The target was subunit 7 of the cytochrome b-c1 complex from a Pezizales fungus, part of the mitochondrial respiratory chain. The site was a largely helical surface with an adjoining acidic loop, and the binder was a nanobody.

Target sequence: MSLAPVKNMLQKVWSTRTGSILREKYKDLAGYRKIGLLGDDLISEEDPVVQQALKRLPPKASYDRVYRMRRAMQCSLSHTLLPPNEQTKPEEDIPYLQPYINELLREKAEREELDALSKRK

Starting nanobody: EVQLVESGGGLVQPGGSLRLSCAASGRTSSLGFYGWFRQAPGQEREFVALINTNIDITDYSDSAKGRFTISRDNAKNTVYLQMNSLKPEDTGVYFCAAKKSVSSATDYWGQGTQVTVSS

All structures and outcomes here were computed, so each statement about binding is a prediction drawn from a modeled interface. Numbering runs sequentially along each chain, with no antibody scheme.

At the start, the nanobody's framework residues F37, F47 and W109 covered the target helix around R70, Q74 and L77. CDR2 reached target E45, Q51, L54, V66 and R70, while CDR3 met L37, M69, M73, S76 and L77. Each round changed the best design so far, called the template.

## Round 1: L50V, N52D, T58I

These three CDR2 substitutions were expected to reduce affinity. Binder L50 had rested against target R70, N52 had hydrogen-bonded to target E45, and T58 had only grazed V66. The variant could not be placed reliably, so the responsible change was unclear.

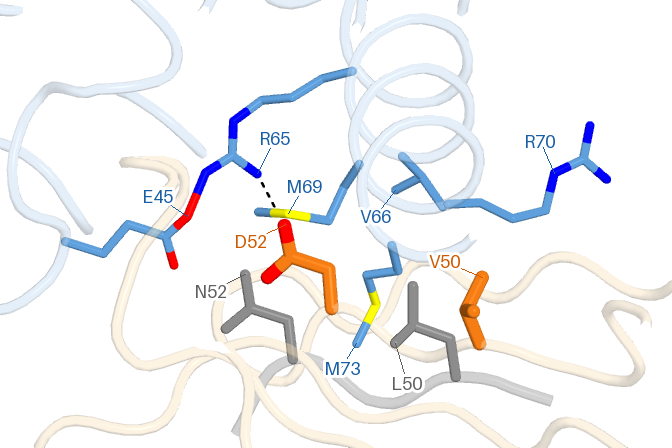
N52D and L50V near target E45, R65 and R70, with old side chains gray, new ones orange and target residues blue. These views use one predicted model apiece and draw its polar contacts as dashes; the discussion ignores those that don't recur across predictions.

## Round 2: N52I, K99T

Predicted affinity fell with N52I and K99T. Isoleucine cannot keep the hydrogen bond to target E45, and threonine lacks the reach that let binder K99 lie along target M73 and bond to S76. Either loss might have mattered, but no dependable binding geometry emerged.

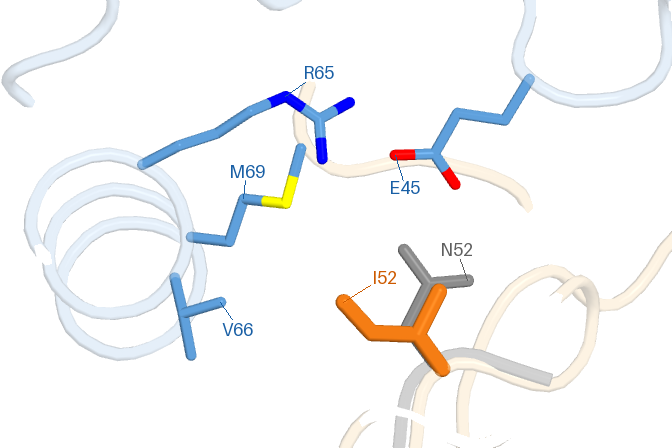
N52I laid onto the earlier design's pose, near target E45, R65, V66 and M69.

## Round 3: Y34W, I55F, K99R

This combination was also expected to weaken binding. Binder Y34 had no lasting target contact, I55 sat against target Q51 and L54, and K99 met M73 and S76. All three side chains grew, so crowding was possible, though the modeled complex was too uncertain to tell.

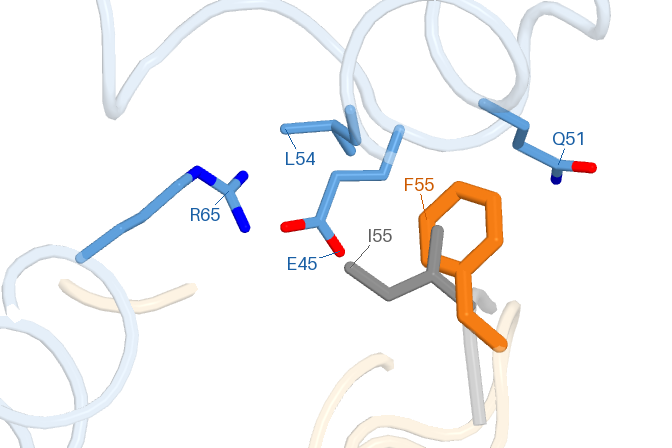
I55F laid onto the earlier design's pose, near target Q51 and L54.

## Round 4: S103A

S103A left expected affinity about the same. In CDR3, serine had brushed target L42, and alanine settled against it. The small nonpolar contact suited leucine but did not displace the starting template.

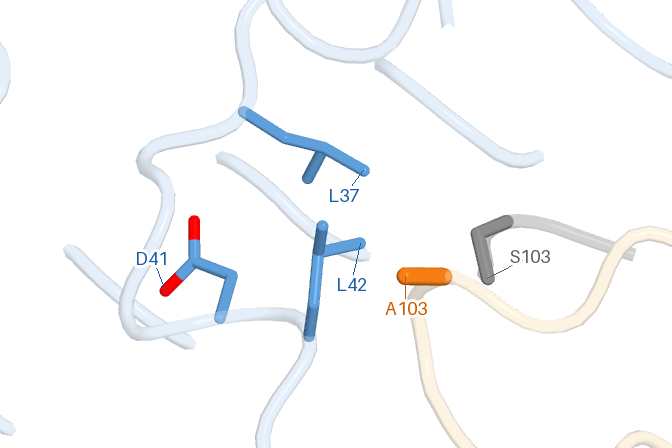
S103A beside target L37, D41 and L42.

## Round 5: S103L

Leucine at the same position made no clear difference to predicted affinity either. It reached target Y32 and I35 as well as L42, so this hydrophobic patch apparently had room without rewarding the extra contact. Serine stayed.

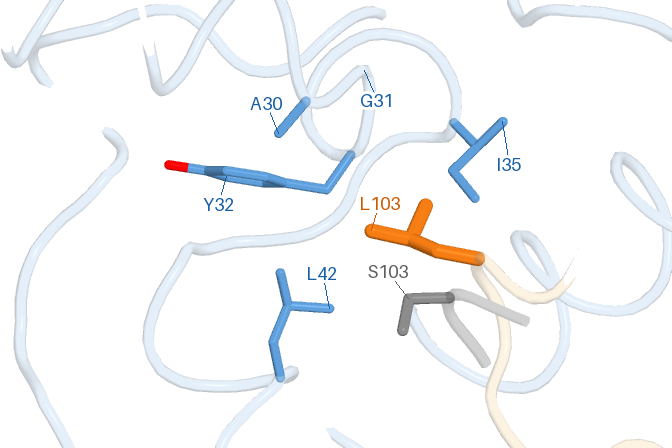
S103L with target Y32, I35 and L42.

## Round 6: N52D, A105L

Together, N52D and A105L were expected to enhance affinity, and the pair entered the template. Binder position 52 traded its hydrogen bond with target E45 for a salt bridge to R65, at the price of sitting near E45's like charge. In CDR3, L105 reached target A72, where alanine had made no consistent contact.

Binder F33, L50 and I57 also gained contacts with target R65, M69 and S62, respectively, while D59 left V66. Neither substitution was tested alone, and N52D had fared differently with other partners in round 1.

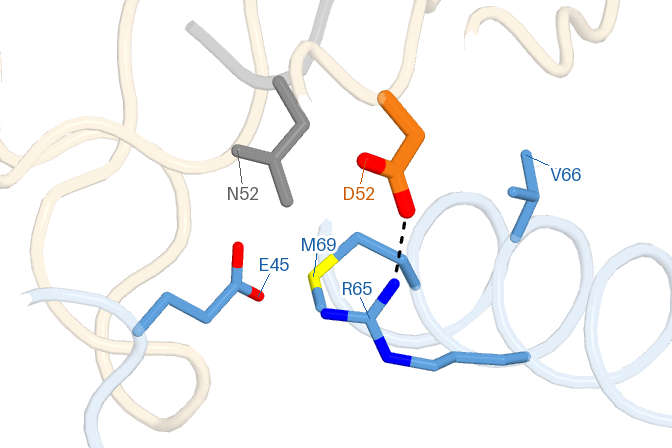
N52D among target E45, R65, V66 and M69.

## Round 7: F33L, D52H, K99F

The model predicted lower affinity for this trio. In CDR1, F33 had spanned target R65, V66 and M69, whereas leucine kept only M69. Binder H52 bonded to target E45 and touched V66 but lacked the R65 salt bridge, and position 99 shifted from M69 to M73. Losing hold of R65 was a plausible cause, though not an isolated one.

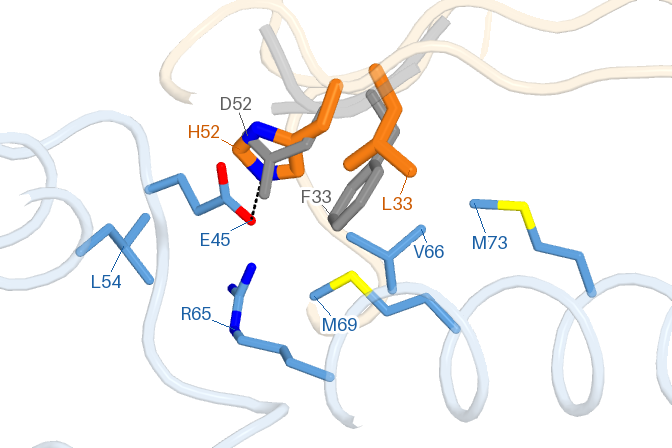
D52H and F33L near target E45, R65, V66 and M69.

## Round 8: L105W

Expected affinity was essentially unchanged by L105W. Leucine had touched target A72, while tryptophan lay against G31, Y32 and I35, and binder V102 let go of target L42 and met S44. The larger ring seemed merely to exchange contacts, and leucine was retained.

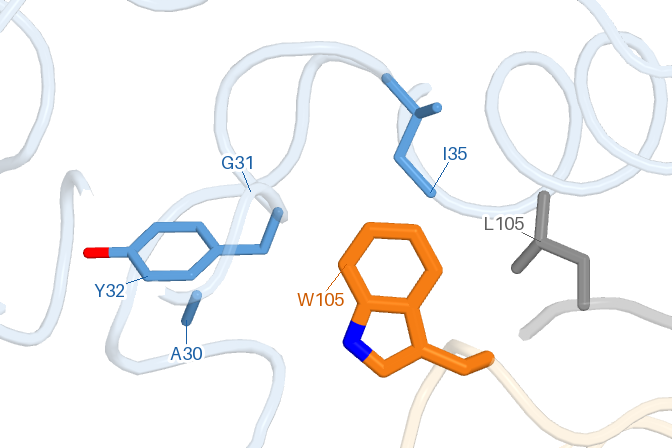
L105W near target G31, Y32 and I35, with the old binder laid onto the new pose.

## Round 9: K100N

K100N was expected to enhance affinity and was carried forward. The CDR3 lysine had only skimmed target E46, and asparagine made no persistent contact. Its neighbors changed, however: binder S101 now lay against target E45, and V102 moved from L42 to S44. The benefit may have come from how CDR3 settled against the acidic loop.

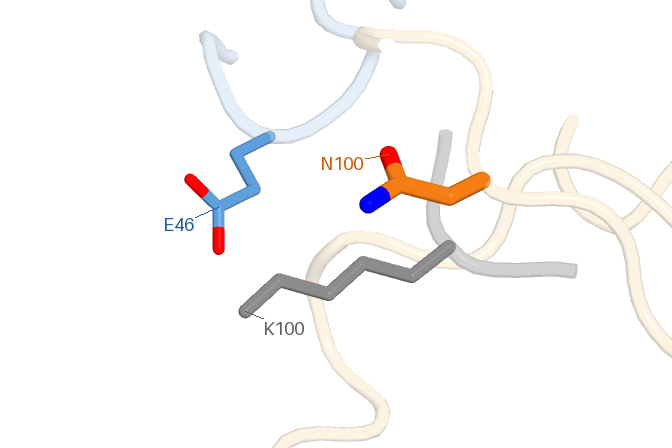
K100N near target E46.

## Round 10: S101H

With S101H, predicted affinity dropped. Serine had rested on target E45; histidine touched both S44 and E45, hydrogen-bonding to S44 and the E45 backbone. Elsewhere, binder R27 lost its salt bridge to target E46, S30 swapped packing on E46 for a backbone hydrogen bond, and N54 left target L54. The local gains probably came at the expense of the surrounding fit.

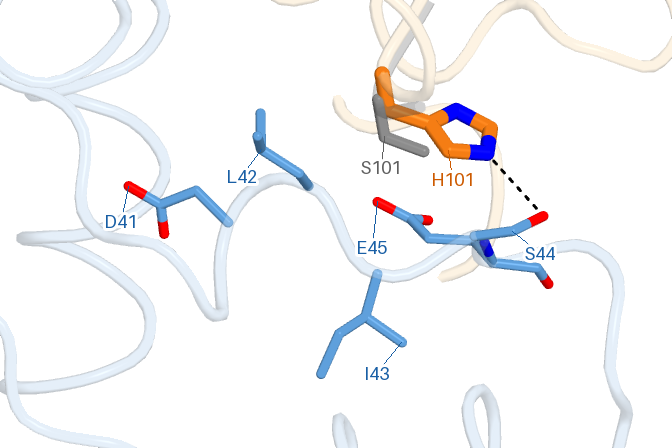
S101H beside target S44 and E45.

## Round 11: F33I, D52N

A large reduction in affinity was expected from F33I with D52N, and the variant found no convincing placement. It removed both the ring covering target R65, V66 and M69 and the charge paired with R65. Asparagine had been compatible with the starting interface, which cast suspicion on isoleucine or the combination.

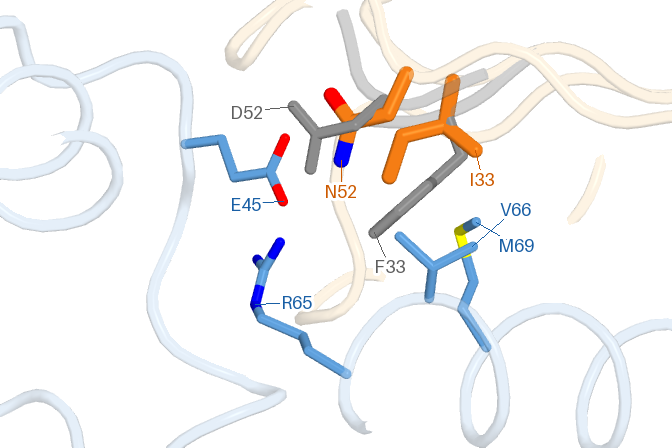
F33I and D52N near target E45, R65, V66 and M69.

## Round 12: V102G

V102G raised expected affinity and joined the template. Valine had pressed against target S44, while glycine only skirted L42, I43 and S44, and binder R27 lost its salt bridge to target E46. The contacts did not explain the gain. Glycine may have let CDR3 adopt a more comfortable backbone shape.

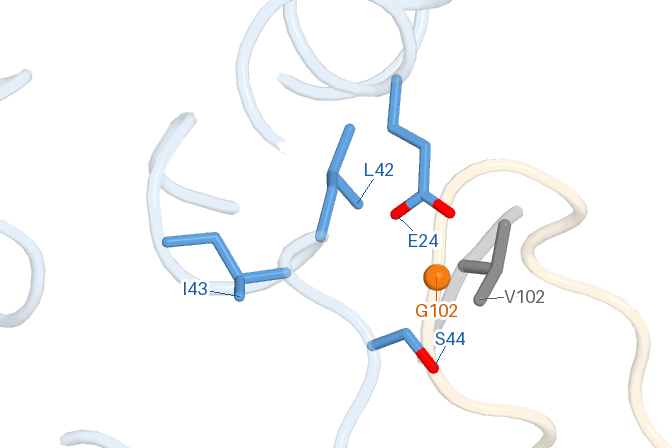
V102G beside target L42, I43 and S44.

## Round 13: I57F

Placing phenylalanine at CDR2 position 57 was expected to reduce affinity. It met the same target residues as isoleucine, S62, Y63 and V66, while binder N54 lost target L54. The ring may have nudged CDR2 out of place without finding new partners.

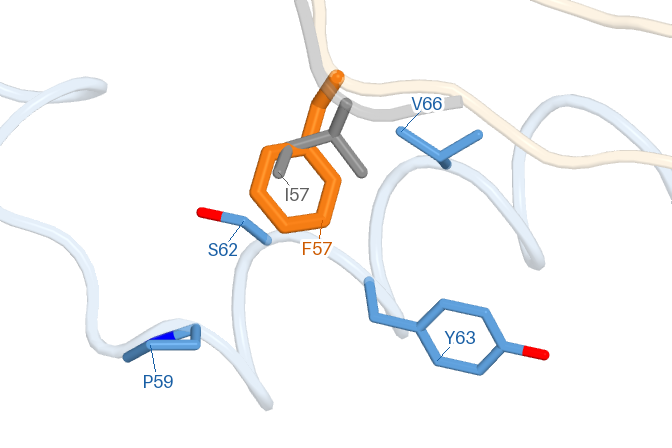
I57F against target S62, Y63 and V66.

## Round 14: A98P

A98P lowered predicted affinity. Both residues had only marginal contact with target M73, but binder S29 and S30 lost their contacts with target E46, and S101 lost its hydrogen bond to the E45 backbone. Proline at the base of CDR3 probably disturbed how the binder's loops were presented.

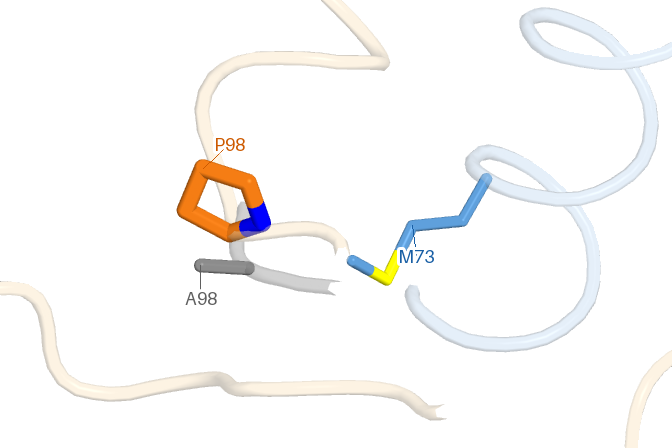
A98P near target M73.

## Round 15: G102P

Weaker binding was predicted for G102P. Proline made firmer contact with target S44 than glycine had, and binder L105 gained target I35, but the hydrogen bond from S101 to the target E45 backbone disappeared. Glycine had now outperformed both valine and proline, consistent with a need for flexibility or minimal bulk.

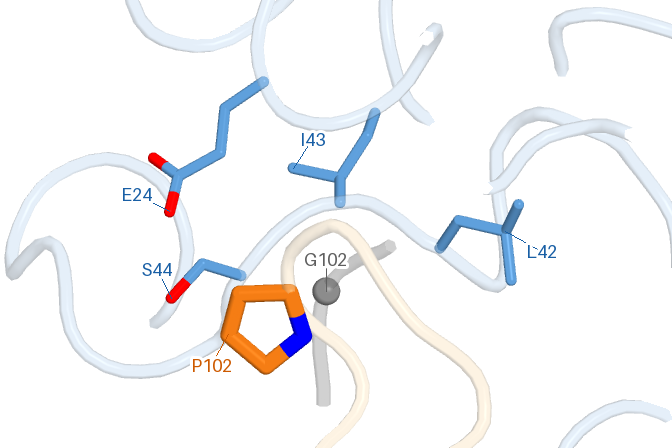
G102P beside target L42, I43 and S44.

## Round 16: D59Y, G102P

Combining D59Y with G102P was expected to reduce affinity sharply. In CDR2, tyrosine still touched target R70 but could not keep aspartate's salt bridge. P102 now met target D41 and M69, and binder S29, F33 and N54 lost target E46, V66 and L54, respectively. The drop exceeded that for G102P alone, suggesting that the D59 charge pair mattered.

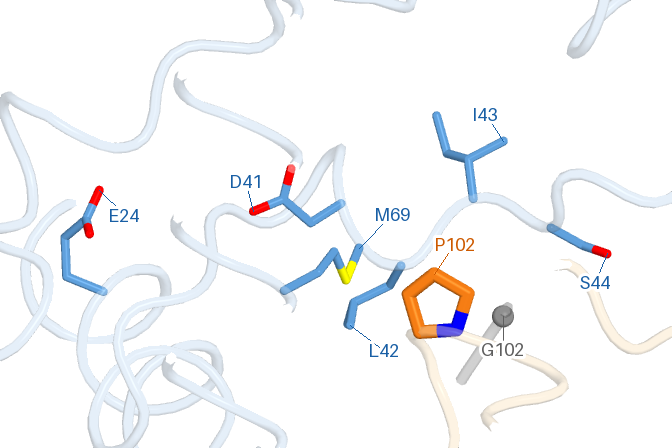
G102P near target D41, L42, S44 and M69.

## Round 17: D52E, N54S, S104R

Predicted affinity held roughly level with these substitutions, so the template stood. Binder E52 kept the salt bridge to target R65, remained close to E45 and added V66. S54 retained target L54 without asparagine's hydrogen bond to E45, and position 104 stayed clear of the target. Either acid seemed able to serve R65.

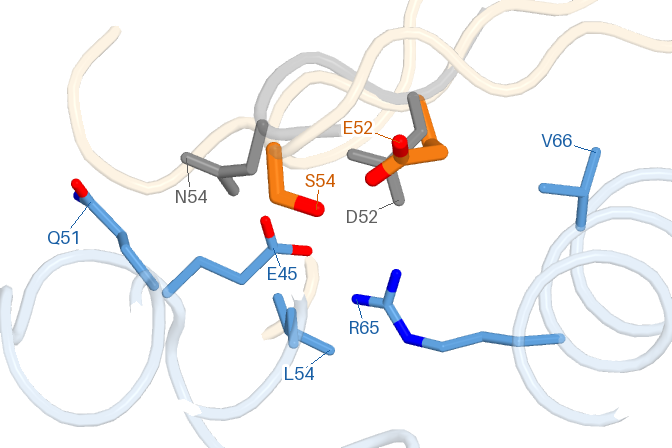
N54S and D52E near target E45, L54, R65 and V66.

## Round 18: R27S, L50A

Expected affinity fell steeply with R27S and L50A. In CDR1, R27 had only a glancing contact with target E46 to lose. Binder L50, however, had covered target M69, R70 and M73, and alanine held none of them. Binder F33 left target R65 for R70 and M73, and A97 also reached M73, as though filling a gap. L50A was the likelier cause, although untested alone.

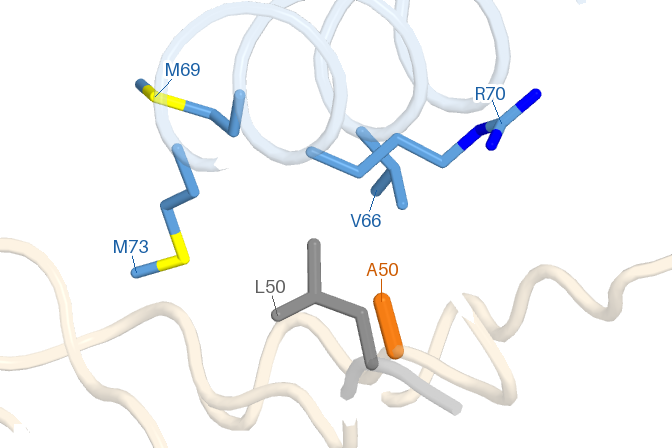
L50A facing target V66, M69, R70 and M73.

## Round 19: F33W, Y34F, D107S

These substitutions were expected to enhance affinity, and all three were kept. Binder W33 preserved the contacts with target R65, V66 and M69 and added a hydrogen bond to E45, which the indole NH can supply and phenylalanine cannot. Position 34 remained out of contact, while S107 gave up aspartate's hydrogen bond to target S76.

Binder F37, N54 and I55 gained packing with target Q74, E45 and Q51, respectively. Binder S29 and S30 lost target E46, and N54 lost L54. Tryptophan offered the most direct explanation, but its contribution was not separated from the others.

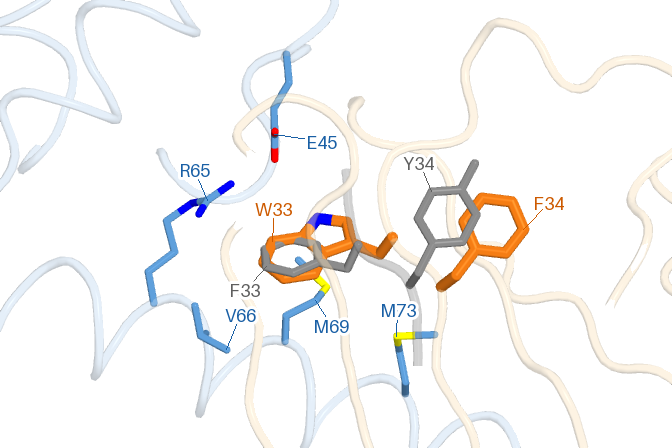
F33W and Y34F near target E45, R65, V66 and M69.

## What the target favored

The round 19 design was the best overall, with a confidently modeled interface and far better predicted affinity than the start. It carried F33W, Y34F, N52D, K100N, V102G, A105L and D107S.

Final nanobody: EVQLVESGGGLVQPGGSLRLSCAASGRTSSLGWFGWFRQAPGQEREFVALIDTNIDITDYSDSAKGRFTISRDNAKNTVYLQMNSLKPEDTGVYFCAAKNSGSSLTSYWGQGTQVTVSS

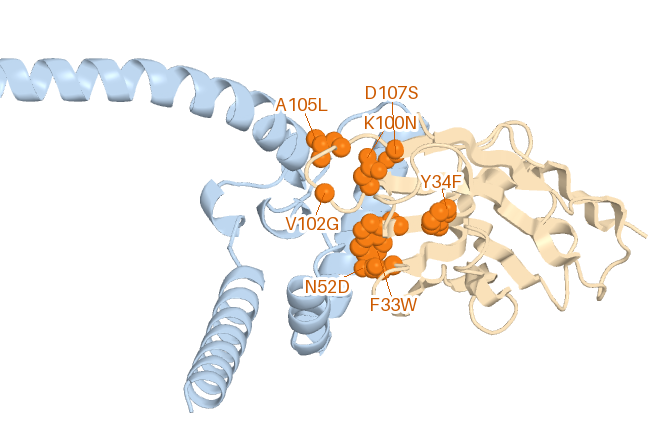
The final complex, with the target pale blue, the binder pale orange and side chains that differ from the start as orange spheres.

The predictions favored broad nonpolar coverage of the target helix from R65 to L77. That meant an aromatic at binder 33, with tryptophan also reaching target E45, and leucine at 50 over M69, R70 and M73. Binder K99 lay along the same methionines, and framework F37, F47 and W109 covered the stretch from R70 to L77. Acids at binder 52 and 59 paired with target R65 and R70, while I55 met target Q51, L54 and K55.

Along target L42 to E45, the predictions favored small CDR3 residues: serine at 101 and glycine at 102, preceded by asparagine at 100. Binder S103 bonded backbone to backbone with target L42, and L105 met Y32 and L42, but extra bulk at 103 or 105 brought no clear gain.

On this evidence, the changes to avoid were proline at binder 98 or 102, histidine at 101 and phenylalanine at 57. Shrinking 33 or 50 and removing either acid also looked unfavorable, though those changes were only tested in combinations.